Student: The target is a bacterial UBP-type domain-containing protein: MELCTHLNQISITTTETHVCPECVKLGDRWVHLRLCLECGHVGCCDSSKNKHATKHFHRWKHPLIRSIEPGEAWVWCYVDETEPGELIGDKLVPLAG

The starting binder is: QVHFSRRQRRRALRRLRIHRRRMRVLRRQMRGMSPEQRERALARFRVRFRRHLENMSFSEEQIEVLNQQGALLMAGGDFDESALQ

Tutor: Every structure and outcome here reflects a computed prediction of the interface, with nothing measured in a laboratory.

Student: What happens on mutating binder Arg48 to Glu and Ser57 to Thr?

Tutor: Predicted affinity falls sharply. Arg48 originally rests against target Leu95, and Ser57 hydrogen-bonds to target Asp46, but the variant cannot be placed reliably. A glutamate may be unwelcome near target Glu83, though either mutation could be responsible.

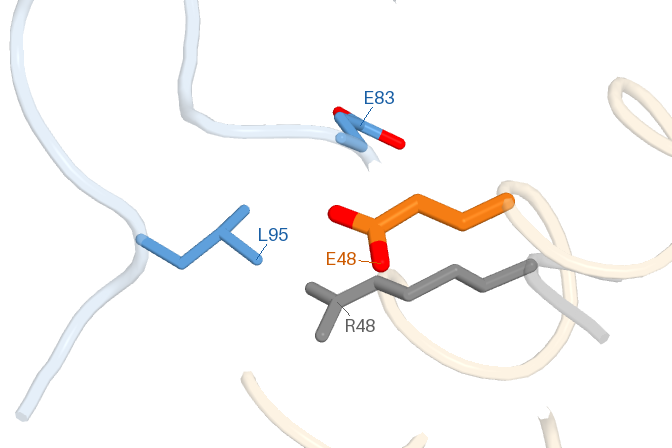
Arg48 to Glu near target Glu83 and Leu95, with the old side chain gray, the new orange and target residues blue. Here and below, any dashes link polar atoms that lie close in one sampled model; the description keeps to bonds found in a majority of the models.

Student: And Arg51 to Gln with Ser57 to Arg?

Tutor: The modelled interface deteriorates badly, leaving no dependable binding arrangement. Arg51 lies against target Trp74 and forms a salt bridge with target Glu83. Neutral glutamine cannot supply that charge, and arginine may fit poorly where serine meets target Asp46.

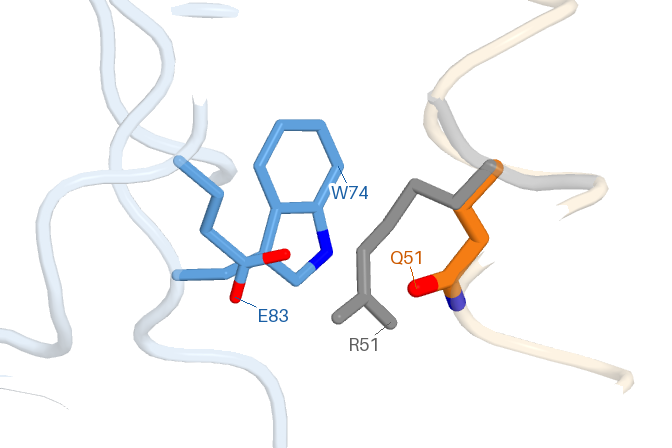
Arg51 to Gln, overlaid on the template's pose, beside target Trp74 and Glu83.

Student: What about Arg15 to Phe with His52 to Asn?

Tutor: This pair is predicted to improve binding greatly, and becomes the template, the design that further mutations build on. Asn52 keeps histidine's contact with target Trp76 and its hydrogen bond to target Glu83. Phe15 gives up a bond to target Glu81's backbone.

Elsewhere, binder Arg14 gains a bond to target Asp80's backbone and binder Met56 meets Glu81, while binder Ile18 and Ser57 lose some contact. Perhaps the smaller asparagine seats better, but neither mutation is tested alone.

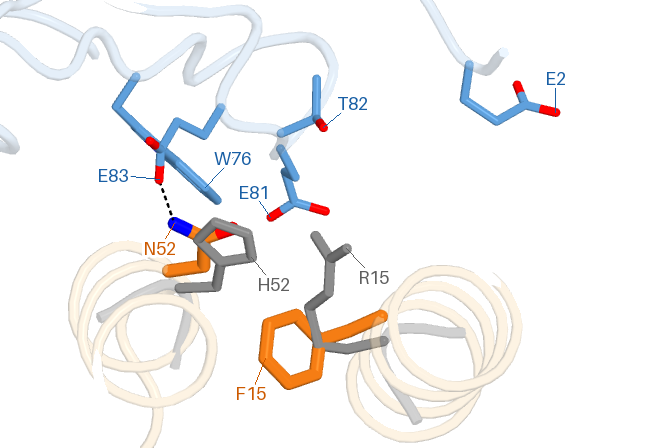
His52 to Asn and Arg15 to Phe, with target Trp76, Glu81 and Glu83.

Student: How do Arg14 to Lys and Arg21 to Met fare?

Tutor: Predicted affinity is essentially unchanged, so the template stays. Lys14 only grazes target Asp80, losing the backbone bond, while Met21 settles against target Met1, which arginine hardly reaches. The loss and gain may cancel.

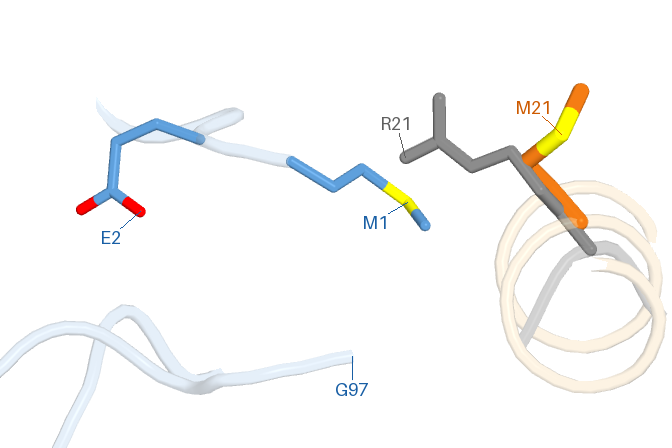
Arg21 to Met near target Met1, Glu2 and Gly97.

Student: Suppose we change Arg51 to Phe and Asn52 to Tyr?

Tutor: Predicted affinity falls steeply. Phe51 touches a broad target patch including Trp74 and Trp76, but loses the salt bridge to target Glu83. Tyr52 bonds to target Glu81's backbone instead of Glu83, and the binder shifts. The added aromatic contact apparently cannot replace the earlier polar arrangement.

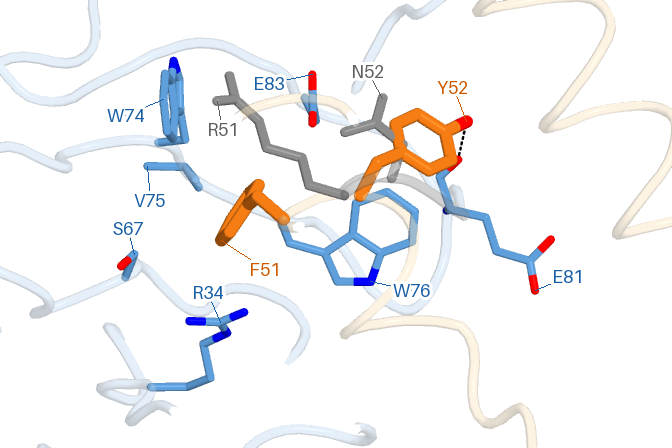
Arg51 to Phe and Asn52 to Tyr among target Trp74, Trp76, Glu81 and Glu83.

Student: And Arg48 to Leu with Asn52 to Leu?

Tutor: The modelled interface holds about level, and the template is retained. Both leucines contact target Trp74 and Glu83, and Leu52 still meets target Trp76. Binder residues 48, 51 and 52 lose their polar links to Glu83, but nonpolar packing and new bonds from binder Arg14 and Arg22 to the target backbone may compensate.

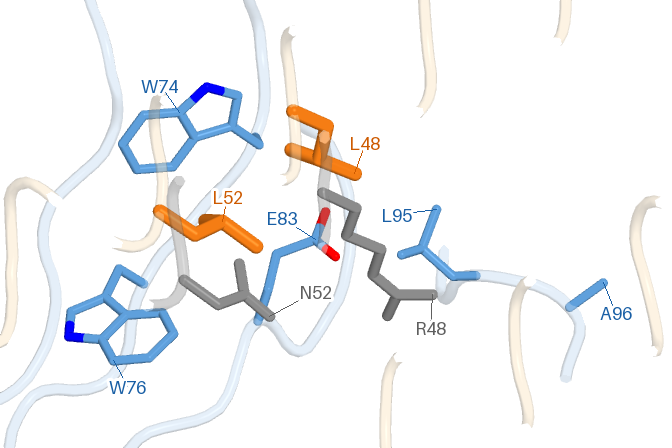
Asn52 to Leu and Arg48 to Leu, with target Trp74, Trp76, Glu83 and Leu95.

Student: What comes of Ser57 to Gln and Met74 to Glu?

Tutor: Predicted affinity rises, and both enter the template. Gln57 preserves the hydrogen bond to target Asp46 and also reaches target Thr54. Its length plausibly helps, though binder position 74, without a stable target contact before or after, could contribute indirectly.

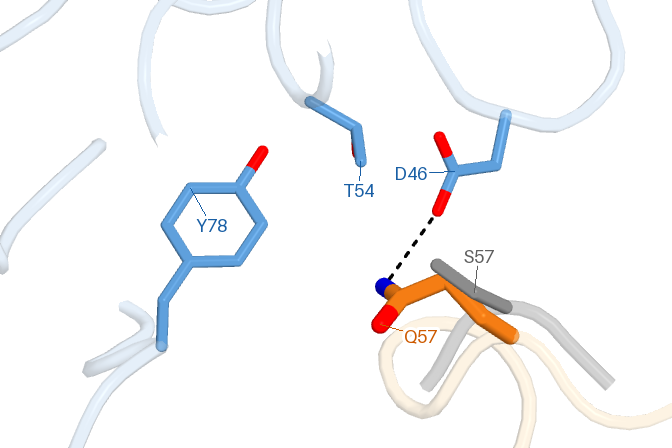
Ser57 to Gln near target Asp46, Thr54 and Tyr78.

Student: How about Gln8 to Glu with Arg22 to Val?

Tutor: They are predicted to impair binding severely. Position 8 makes no lasting contact either way. Arg22 just brushes target Thr82, Glu83 and Gly97, and valine loses even that. Binder Asn55 also leaves target Trp74. Reduced positive charge against an acidic surface may explain more than these light contacts do.

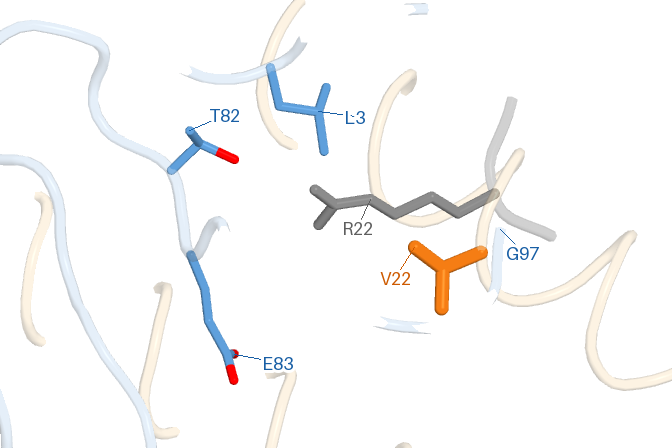
Arg22 to Val near target Thr82, Glu83 and Gly97.

Student: And Gln8 to Glu with Leu13 to Arg?

Tutor: The modelled interface deteriorates. Neither position engages the target before or after, so local contacts offer no explanation, although binder Gln57 loses its hold on target Asp46 and Thr54.

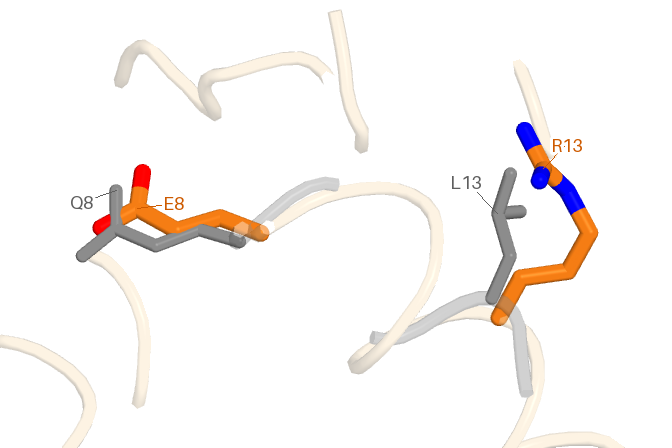
Gln8 to Glu and Leu13 to Arg, with no target residue near enough to draw.

Student: What do Arg51 to Met and Gln57 to Met do?

Tutor: Predicted affinity falls a long way, and the binder's placement becomes uncertain. Methionine can reproduce neither Arg51's salt bridge to target Glu83 nor Gln57's side-chain hydrogen bonding near target Asp46. Either loss could matter.

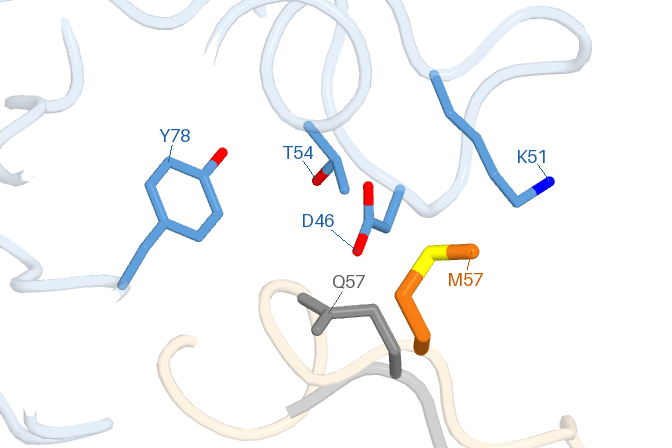
Gln57 to Met near target Asp46, Lys51, Thr54 and Tyr78.

Student: What about Arg14 to Ala and Val25 to Ala?

Tutor: This variant is predicted to impair binding. Ala14 loses the bond to target Asp80's backbone, and Ala25 scarcely reaches target Gly97, where valine rests. The shorter side chains seem to surrender useful contact.

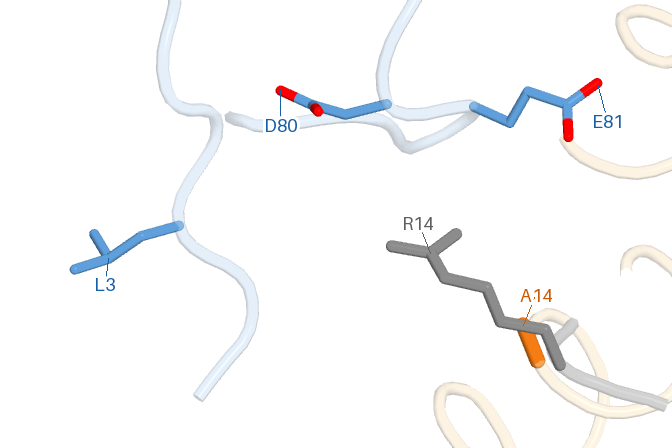
Arg14 to Ala near target Leu3, Asp80 and Glu81.

Student: And Asn52 to Gln with Asn55 to Leu?

Tutor: The modelled interface deteriorates markedly. Gln52 still touches target Trp76 and bonds to target Glu83. Leu55 stays against target Trp74 and Trp76, but loses Asn55's backbone hydrogen bond to the latter. These modest differences hardly explain so large a drop.

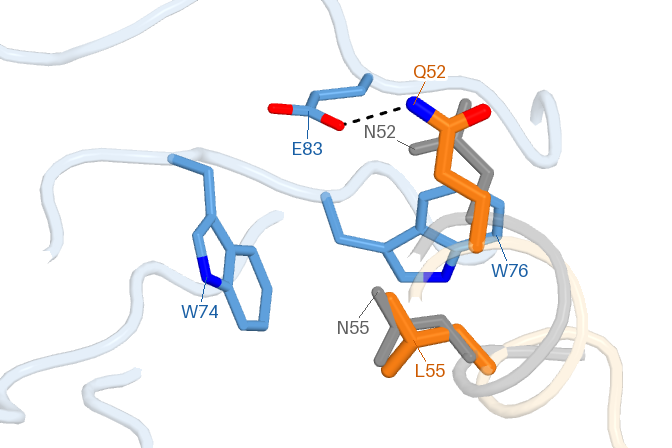
Asn52 to Gln and Asn55 to Leu, with target Trp74, Trp76 and Glu83.

Student: What if Asn55 to Leu comes with Asn67 to Ser?

Tutor: The modelled interface improves, making this the template. Leu55 again lacks the backbone bond, but its nonpolar side chain probably suits the target's two tryptophans. Position 67 has no persistent target contact. Binder Arg21 now meets target Gly97, while binder Arg22 meets target Leu95 and bonds to target Glu83's backbone. This points to Gln52 as the previous variant's liability, though Ser67 may contribute here.

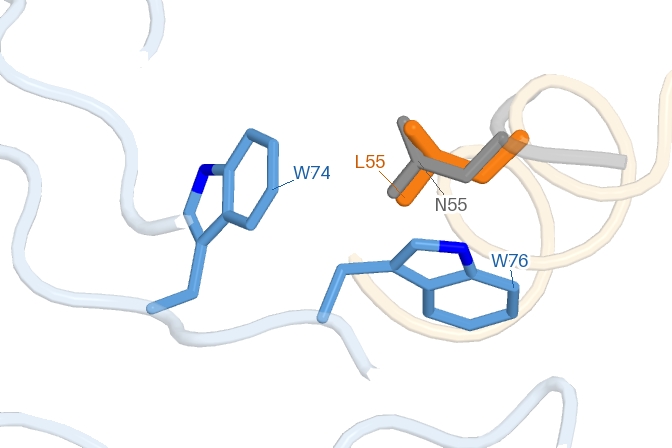
Asn55 to Leu beside target Trp74 and Trp76.

Student: How do Arg11 to Glu and Val25 to Tyr fare?

Tutor: Predicted affinity falls drastically, with no trustworthy placement. Arg11 forms a salt bridge with target Glu81, so reversing its charge probably brings repulsion. Tyrosine might also crowd valine's place against target Ala96.

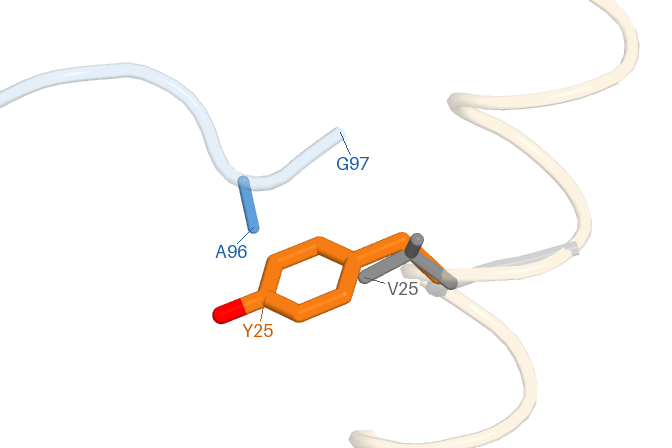
Val25 to Tyr, overlaid on the template's pose, near target Ala96 and Gly97.

Student: And Arg11 to Glu with Asn52 to Ser?

Tutor: This too is predicted to impair binding severely, leaving the arrangement unresolved. The shared charge reversal is suspect, but serine may also be too short to keep Asn52's contacts with target Trp76 and Glu83.

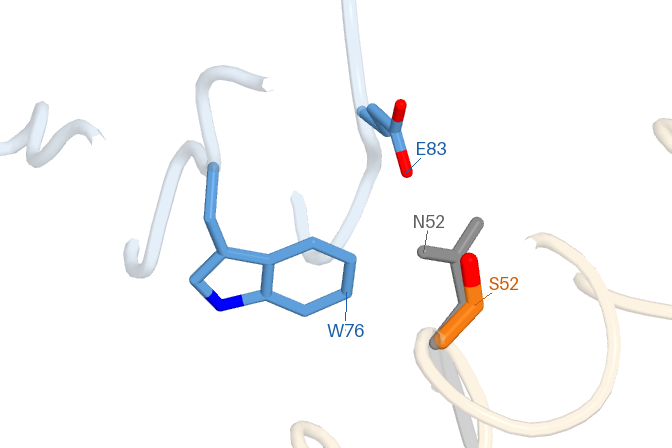
Asn52 to Ser, overlaid on the template's pose, beside target Trp76 and Glu83.

Student: What about Arg48 to Asn with Arg51 to Lys?

Tutor: The modelled interface deteriorates greatly, and no convincing complex emerges. Both arginines form salt bridges with target Glu83, while Arg48 touches target Leu95 and Arg51 target Trp74. Asparagine removes a charge, and lysine lacks arginine's flat, multiply bonding tip, so either could be costly.

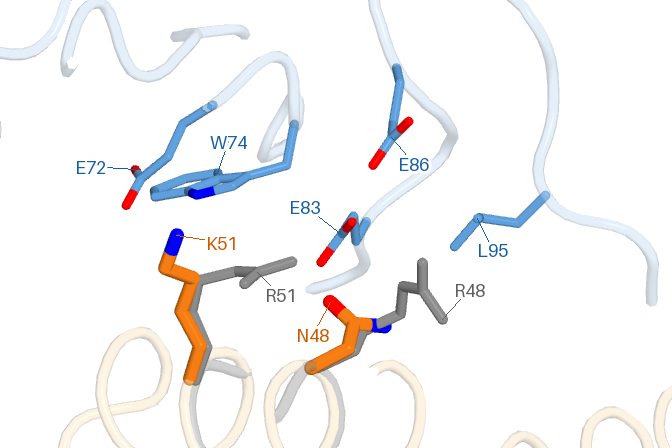
Arg48 to Asn and Arg51 to Lys, overlaid on the template's pose, with target Trp74, Glu83 and Leu95.

Student: Which design comes out best overall?

Tutor: The one carrying Arg15 to Phe, His52 to Asn, Asn55 to Leu, Ser57 to Gln, Asn67 to Ser and Met74 to Glu. Its interface is confidently modelled, and its predicted binding is far better than the starting design's.

Its sequence is: QVHFSRRQRRRALRFLRIHRRRMRVLRRQMRGMSPEQRERALARFRVRFRRNLELMQFSEEQIEVLSQQGALLEAGGDFDESALQ

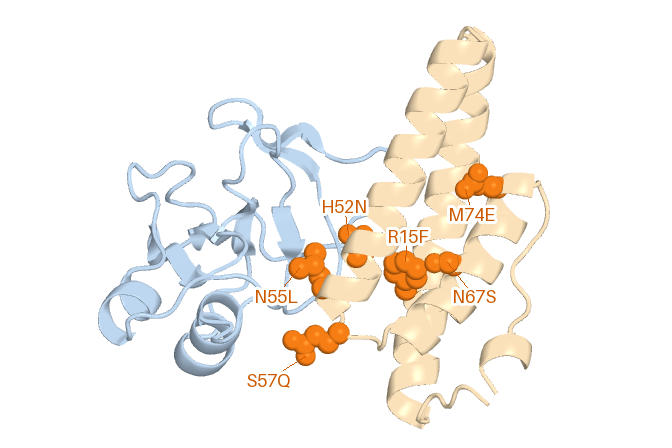
The final complex, with the target pale blue, the binder pale orange and side chains that differ from the start as orange spheres.

Student: So what does this target want from a binder?

Tutor: The predictions favor arginines facing its acidic stretch: binder positions 48 and 51 at target Glu83, 11 at target Glu81, and 14 and 22 at the nearby target backbone. They favor nonpolar cover for the target's tryptophans from binder Leu55 and Met56, and a hydrogen-bond donor such as binder Gln57 for target Asp46. Binder position 52 appears to suit asparagine, with leucine tolerated alongside Leu48.

They disfavor variants that replace binder Arg51, put glutamate at 8, 11 or 48, or put tyrosine, glutamine or serine at 52. Because the mutations come in pairs, each single-position preference remains an inference.